User: The target is regulatory protein RecX.

Target sequence: MNDALREKALRLLARRDHSRAELARKLRDDGDDEAIAALLARLEDSGLLSDARFAGQFVASRAARFGTRRLMHDLKQRGVPDSEVGEALASVEQDEQARARAVWARKFDSRPTDAKSWAKQARFLQSRGFSADSIHKVLREQPEQDE

Starting minibinder: MKTREEIIEEIAEAFAEEARSEPGDSEEDKNIFKDFLRELFSGVDNKDLEKFYQFAKKDKVEQEFLKNQ

Predicted structure:
Amino acid sequence: MNDALREKALRLLARRDHSRAELARKLRDDGDDEAIAALLARLEDSGLLSDARFAGQFVASRAARFGTRRLMHDLKQRGVPDSEVGEALASVEQDEQARARAVWARKFDSRPTDAKSWAKQARFLQSRGFSADSIHKVLREQPEQDE
Amino acid sequence: MKTREEIIEEIAEAFAEEARSEPGDSEEDKNIFKDFLRELFSGVDNKDLEKFYQFAKKDKVEQEFLKNQ
């Protein structure tokens, strides 16, 4: 009865990890809600489906480019439960200033020298989802302030 | 005499306007970034806030000087 549903789910998971909510959405037209929920539970029991593993891999692939606020938002949009989101972000949250510095260094050649350059650099880091505290700390290391 | 809140507002406005030089920026984009700047400046100590205030004030004084040349 549900062999086609299971086969599609396994094909999707073979390509990459999914969150439970993401996989449920992709299967929505392929079975009723009870059949989908039962399948997802079995996939979780087998370890083929894991919100924790999905969240960890999601963060690992993106942490070099984005701040914690952006990563948190994106994980929640993928339907990852709050507890799994918090666990996945724990190590990168503590490294956010270093990550913001690395992203800054890849984009800019020099520390800000006036209000315009400071504002432009701050806006860039904000657009990548870095926190106000992290941005302030990274940009406080200005060459003109350290001469 | 200005309050800390008045100083933060002036600095946030000045820096948000300086960031506005990109093509396609809207007033809404400026206000979103200005809200972020209010959060950022609210969390800095008075010494750093004074530095930002002098940046905003220095640019303003320079512009008035050039107009009067």
């Amino acid at each position: 009865m549900n062999d086609a549903l299971r086969e599609k789910a396994l094909r999707l998971l073979a390509r990459r990890d999914h969150s439970r909510a993401e996989l449920a959405r992709k299967l929505r037209d392929d079975g009723d809600d009870e059949a989908i929920a039962a399948l997802l539970a079995r996939l979780e029991d087998s370890g083929l489906l894991s919100d924790a593993r999905f969240a960890g891999q999601f963060v690992a692939s993106r942490a070099a480019r984005f701040g914690t606020r952006r990563l948190m938002h994106d994980l929640k949009q993928r339907g990852v439960p709050d507890s799994e989101v918090g666990e996945a972000l724990a190590s990168v949250e503590q490294d956010e200033q270093a990550r913001a510095r690395a992203v800054w260094a890849r984009k800019f050649d020099s520390r800000p020298t006036d209000a315009k350059s400071w504002a432009k650099q701050a806006r860039f880091l904000q657009s990548r989802g870095f926190s106000a505290d992290s941005i302030h700390k990274v940009l406080r290391e200005q060459p003109e302030q350290d001469e | 005499m200005k309050t800390r809140e008045e100083i933060i507002e002036e600095i946030a406005e000045a820096f948000a306007e300086e960031a506005r030089s990109e093509p396609g920026d809207s007033e809404e984009d400026k206000n979103i970034f200005k809200d972020f700047l209010r959060e950022l400046f609210s969390g800095v100590d008075n010494k750093d806030l004074e530095k930002f205030y002098q940046f905003a004030k220095k640019d303003k004084v320079e512009q008035e000087f050039l107009k009067n040349q």

Every structure and binding outcome discussed here is a computational prediction, not a measurement.

Round 1 pairs two binder substitutions, p.Phe15Trp and p.Leu40Tyr. Phe15, in helix 1, rests against the target's Ala115, Trp118 and Ala119, while Leu40, in helix 2, meets its Trp118, Ala132, Ile135 and His136. Is the pair favourable or unfavourable for binding?

Model: Strongly unfavourable, by prediction, so the starting design remains the parent sequence. The variant cannot be placed reliably on RecX. Both new side chains are larger and may crowd the surface around target Trp118, but their effects cannot be separated.

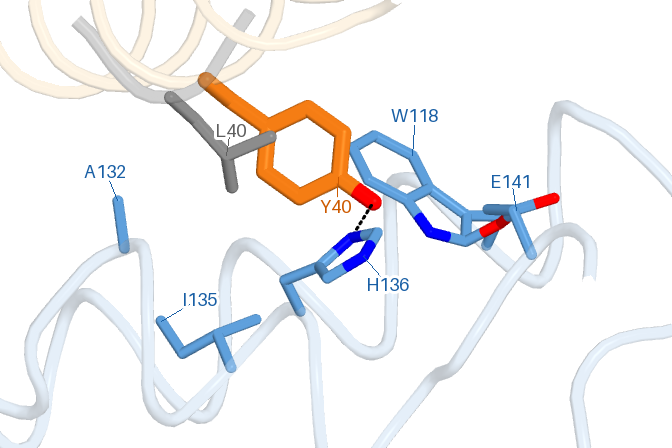
The p.Leu40Tyr site beside target Trp118, Ala132, Ile135 and His136, with the old side chain in gray, the new one in orange and target residues in blue. Throughout, dashed lines are the polar contacts of just the one model drawn; the text follows the consensus of the predictions, so the two can differ.

User: Round 2 combines p.Phe15Asp, at that same helix 1 contact, with p.Val44Leu, at a loop residue touching target His136. Is this variant a stronger binder than the parent sequence?

Model: No, it is predicted to be far weaker and is dropped. No dependable binding arrangement emerges. Putting a charged carboxylate where a ring covered nonpolar surface is plausibly costly, although Leu44 could also contribute.

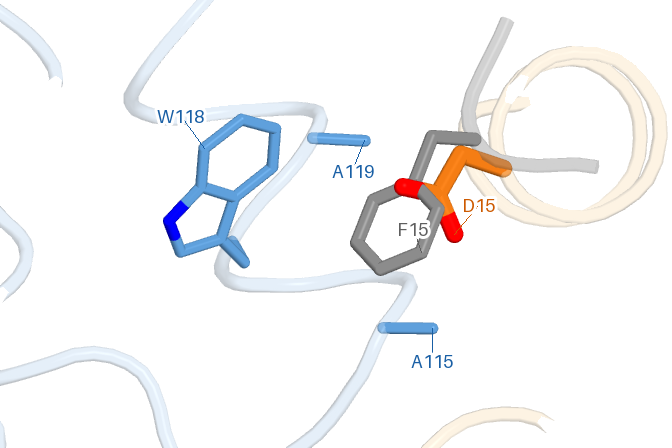
The p.Phe15Asp substitution laid onto the parent pose, with target Ala115, Trp118 and Ala119.

User: Round 3 makes p.Leu40Arg alone, replacing the leucine among target Trp118, Ala132, Ile135 and His136. Rate it as positive, negative or null for affinity.

Model: Negative, most likely, and by a wide margin, so Leu40 stays. The modelled complex becomes uncertain. This largely hydrophobic patch probably suits a compact, nonpolar side chain better than a long, charged one, which also fits the variant containing Tyr40.

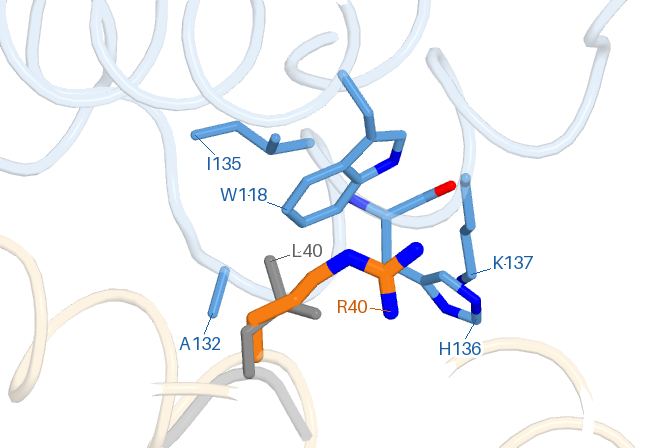
The p.Leu40Arg substitution laid onto the parent pose, with target Trp118, Ala132, Ile135 and His136.

User: Round 4 turns to Arg20, a binder loop residue that only grazes target Arg123. Were the binder to carry p.Arg20Tyr, how would it fare?

Model: Better, in the predictions, and this becomes the parent sequence. Tyr20 lies against target Arg123 and hydrogen-bonds to it. The gain may come from removing a positive charge near another and offering the arginine a ring to rest on.

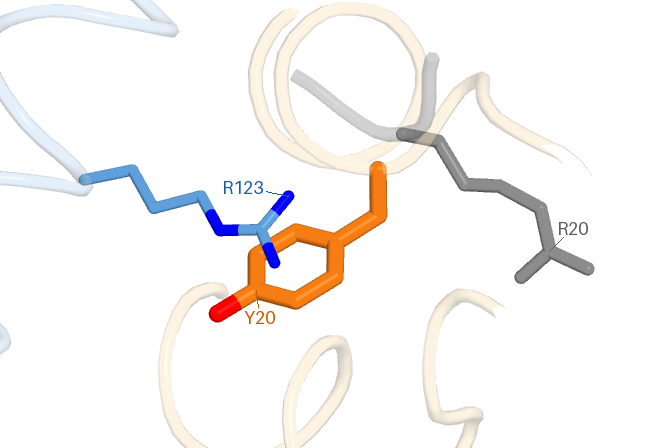
The p.Arg20Tyr site with target Arg123.

User: Round 5 makes p.Tyr20Phe at that Arg123 contact, together with p.Phe55Gly in helix 3, where the phenylalanine just brushes target Ala115. Is the pair deleterious to binding?

Model: No, it is predicted to be advantageous, and both substitutions carry forward. Phe20 still leans on target Arg123, without the hydrogen bond, and Gly55 remains marginal to Ala115. Elsewhere, binder Ser21 gains a hydrogen bond to target Lys120, and binder Asp59 to the backbone of target Ala115 and Lys116. The tyrosine hydroxyl seems dispensable, and removing the ring at 55 may let helix 3 settle differently, but neither substitution can be credited alone.

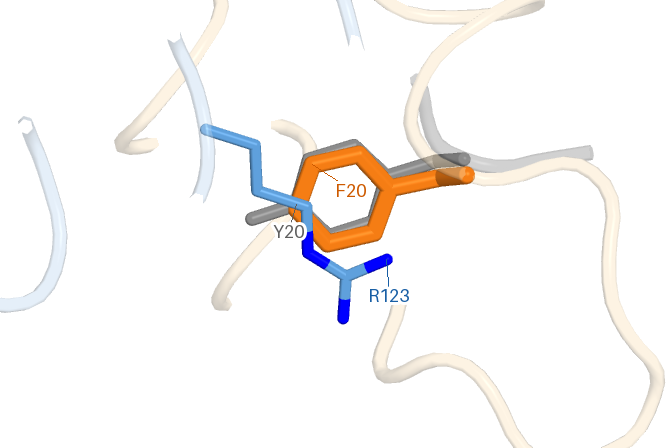
The p.Tyr20Phe site with target Arg123.

User: Round 6 concerns Phe33 in binder helix 2, which sits against target Ala122, Arg123 and Gln126. Is p.Phe33Leu favourable or unfavourable?

Model: It is computed to be very unfavourable, and the parent sequence stands. The variant has no well-defined position on RecX. Leucine is still hydrophobic, so the site may depend on the reach and flat face of the ring.

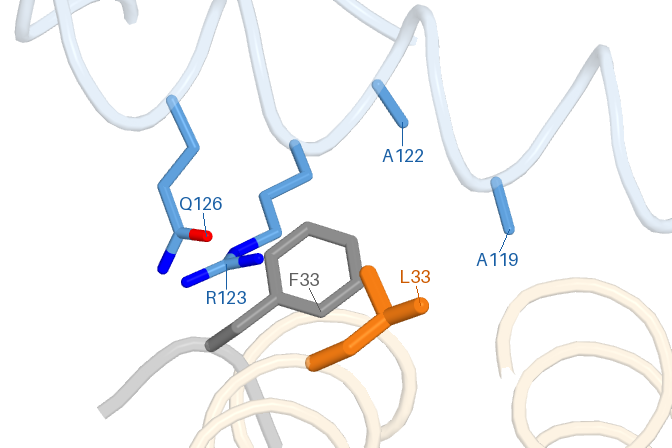
The p.Phe33Leu site with target Ala119, Ala122, Arg123 and Gln126.

User: Round 7 replaces the same ring through p.Phe33Thr. Does that give a stronger binder than the parent sequence?

Model: No, a much weaker one is expected, so Phe33 is retained. The complex is too uncertain to assign contacts. Threonine is short, partly polar and less suited to helices, and probably leaves much of this surface uncovered.

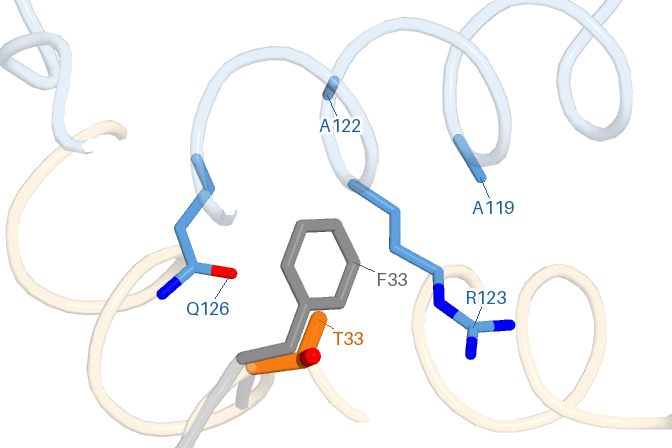
The p.Phe33Thr substitution laid onto the parent pose, with target Ala119, Ala122, Arg123 and Gln126.

User: Round 8 is p.Phe20Ala, at the loop ring resting on target Arg123. Is it positive, negative or null for affinity?

Model: Negative, going by the prediction, and it is not kept. Ala20 makes no lasting target contact, and the hydrogen bonds from binder Ser21 to target Lys120 and from binder Asp59 to the backbone of target Lys116 disappear. A methyl group appears too short to reach Arg123.

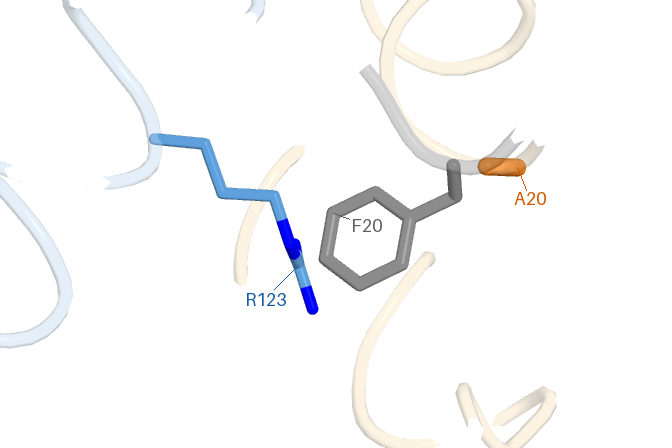
The p.Phe20Ala site with target Arg123.

User: Round 9 returns to the ring against target Ala122, Arg123 and Gln126. How would the binder fare with p.Phe33Arg?

Model: Likely far worse than the parent sequence, which is unchanged. No convincing bound structure is predicted. Repulsion from target Arg123 may contribute, but uncharged leucine and threonine also fare badly, so loss of the aromatic ring is the simplest shared explanation.

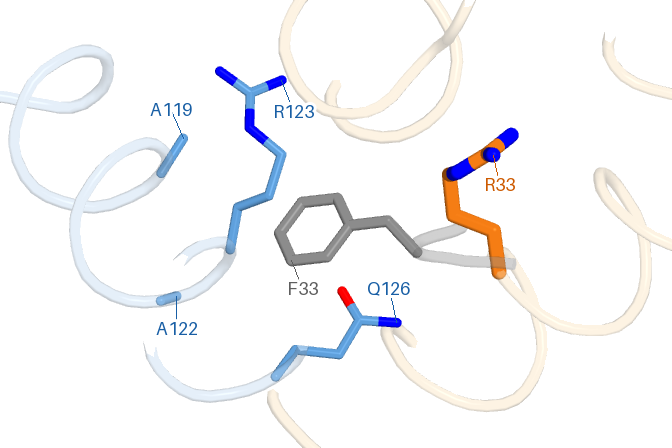
The p.Phe33Arg site with target Ala119, Ala122, Arg123 and Gln126.

User: Round 10 is p.Ala19Tyr in helix 1. The alanine touches target Ala119 and Arg123, and its backbone hydrogen-bonds to target Lys120 and Arg123. Is the substitution deleterious?

Model: Yes, severely so in the prediction, and Ala19 stays. The binder no longer has a reliable placement. The helices seem to approach so closely here that a methyl group fits but a ring would push them apart.

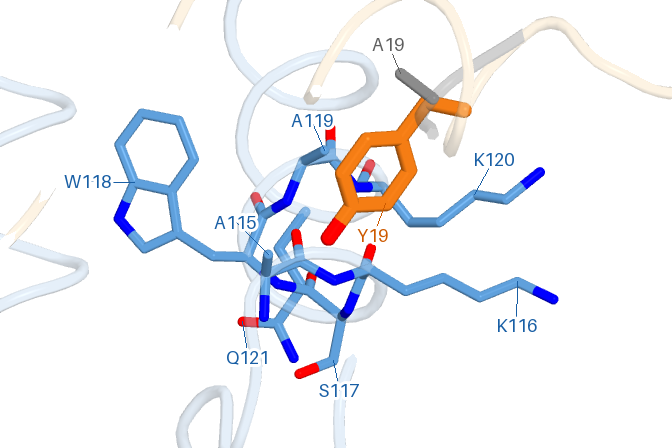
The p.Ala19Tyr substitution laid onto the parent pose, with target residues including Lys116, Ala119 and Lys120.

User: Round 11 exchanges the ring on target Arg123 through p.Phe20Trp. State whether that is favourable or unfavourable.

Model: Markedly unfavourable, as modelled, so Phe20 remains. Trp20 still contacts Arg123, and binder Glu22 gains a salt bridge to target Lys120. However, the hydrogen bonds that binder Ser21 and Asp59 gain in round 5 are lost. The bulkier ring may shift the surrounding interface.

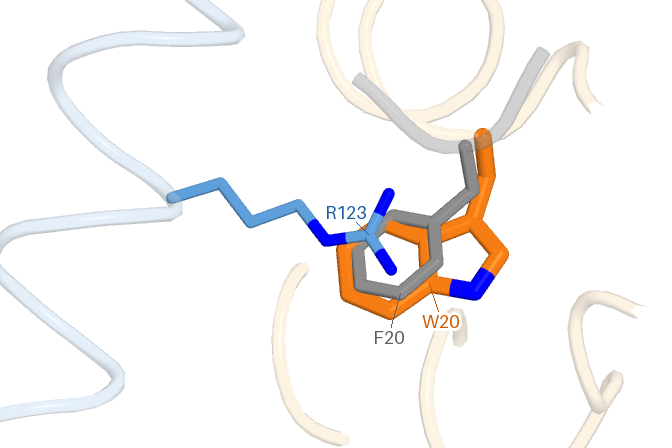
The p.Phe20Trp site with target Arg123.

User: Round 12 is p.Val44Arg, at the loop valine beside target His136. Is this a stronger binder than the parent sequence?

Model: No, it is predicted to be weaker and is set aside. Arg44 keeps the His136 contact and adds a hydrogen bond to it, so the contacts do not explain the decline. Restraining a long, charged side chain may cost more than the bond returns.

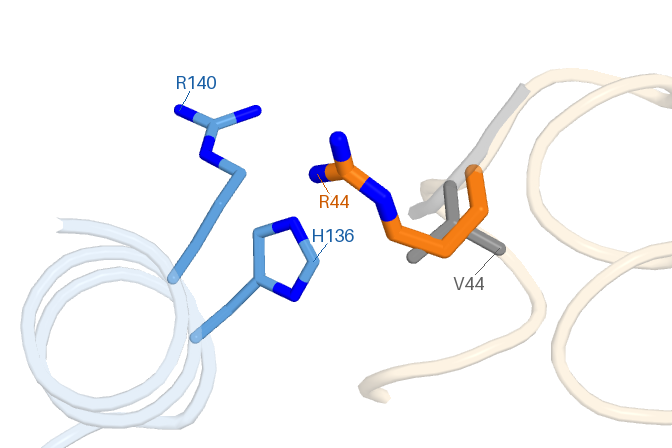
The p.Val44Arg site with target His136 and Arg140.

User: Round 13 concerns Phe36 in binder helix 2, which meets target Gln126, Ala132 and Ile135. Rate p.Phe36Tyr as positive, negative or null for affinity.

Model: Strongly negative, by prediction, so Phe36 is kept. Tyr36 retains those contacts, touches target Ser131, and hydrogen-bonds to the backbone of target Phe130, Ser131 and Ala132, while binder Phe52 loses touch with target His136. These changes do not readily explain so large a drop. Possibly the hydroxyl is expensive to strip of water and accommodate.

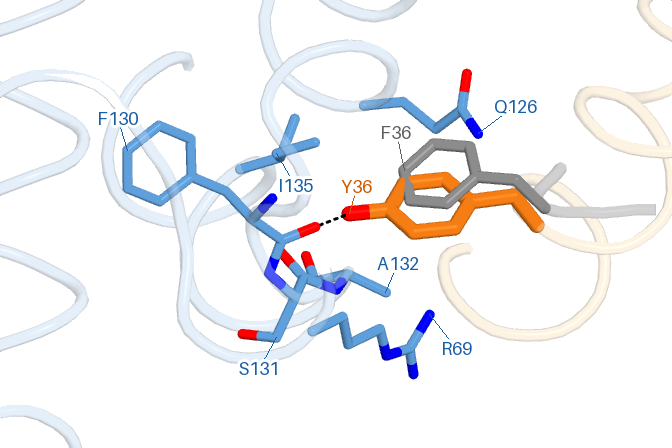
The p.Phe36Tyr site with target Gln126, Phe130, Ser131, Ala132 and Ile135.

User: Round 14 is p.Asp59Leu in helix 3. The aspartate touches target Ala115 and hydrogen-bonds to the backbone of Ala115 and Lys116. How would the binder fare with it?

Model: Better, the predictions suggest, making this the new parent sequence. Leu59 nestles against target Ala115 and Lys116. The aspartate's hydrogen bonds go, as do binder Ser21's bond to target Lys120 and binder Phe52's contact with target His136. Nonpolar contact with the alanine and the lysine's carbon chain may outweigh polar bonds that compete with water.

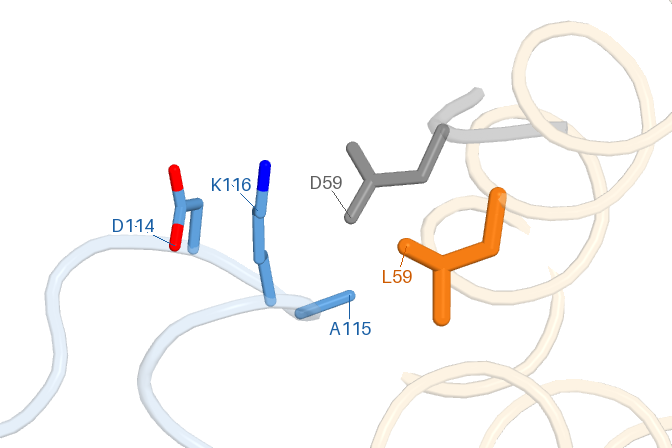
The p.Asp59Leu site with target Asp114, Ala115 and Lys116.

User: Round 15 applies p.Phe20Leu to the loop residue lying on target Arg123. Is it deleterious?

Model: No, it is predicted to be about neutral, and the parent sequence keeps Phe20. Leu20 also rests on Arg123, although that arginine loses its hydrogen bond to the backbone of binder Ala19 and its salt bridge with binder Asp25. Given the alanine and tryptophan results, suitable size appears to matter more here than aromaticity.

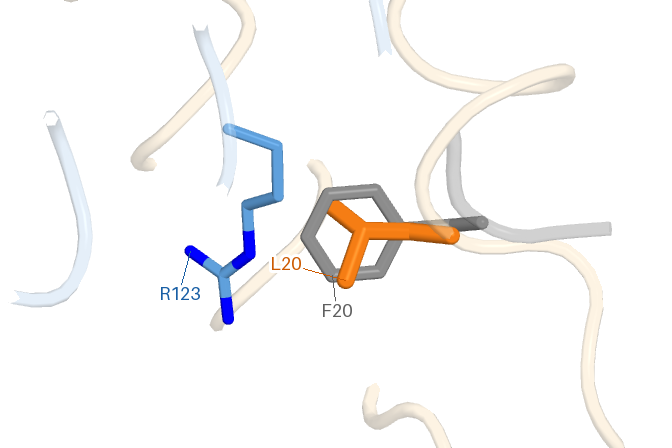
The p.Phe20Leu site with target Arg123.

User: Round 16 combines p.Ala19Trp and p.Ser26Thr. Binder Ala19 touches target Ala119 and Arg123, bonding to the latter through its backbone, while loop residue Ser26 has no consistent target contact. Is the pair favourable or unfavourable?

Model: It is expected to be highly unfavourable, and neither substitution is adopted. No trustworthy complex emerges. Crowding at position 19 would agree with the tyrosine result, though a contribution from Thr26 cannot be excluded.

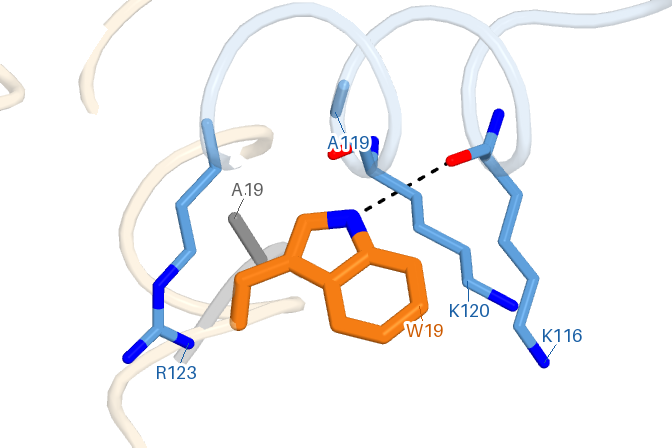
The p.Ala19Trp site with target Lys116, Ala119, Lys120 and Arg123.

User: Which design comes out best overall?

Model: The round 14 design, carrying p.Arg20Phe, p.Phe55Gly and p.Asp59Leu. It is predicted to bind far better than the start, with a confidently modelled interface.

Final sequence: MKTREEIIEEIAEAFAEEAFSEPGDSEEDKNIFKDFLRELFSGVDNKDLEKFYQGAKKLKVEQEFLKNQ

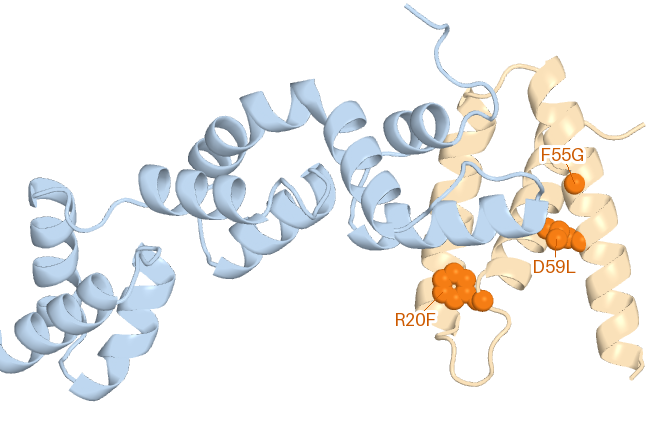
The whole final complex, with RecX in pale blue, the binder in pale orange and side chains that differ from the start as orange spheres.

User: What does this target want from a binder?

Model: The predictions favour closely fitted hydrophobic side chains. On the binder, Phe15 and Leu40 cover the surface around target Trp118, joined by Leu37, Phe41 and Phe52, which are not varied here. Phenylalanine is preferred at binder positions 33 and 36, beside target Gln126, and small Ala19 suits the close approach to target Ala119. Binder position 20 does well with phenylalanine or leucine against target Arg123, and position 59 with leucine against target Ala115 and Lys116.

They disfavour bulk at binder position 19, very small or very large residues at 20, losing the ring at 33, a hydroxyl at 36, and arginine at 20, 33, 40 or 44. An extra hydrogen bond alone is a poor guide to predicted binding on this surface, where fit appears to count for more.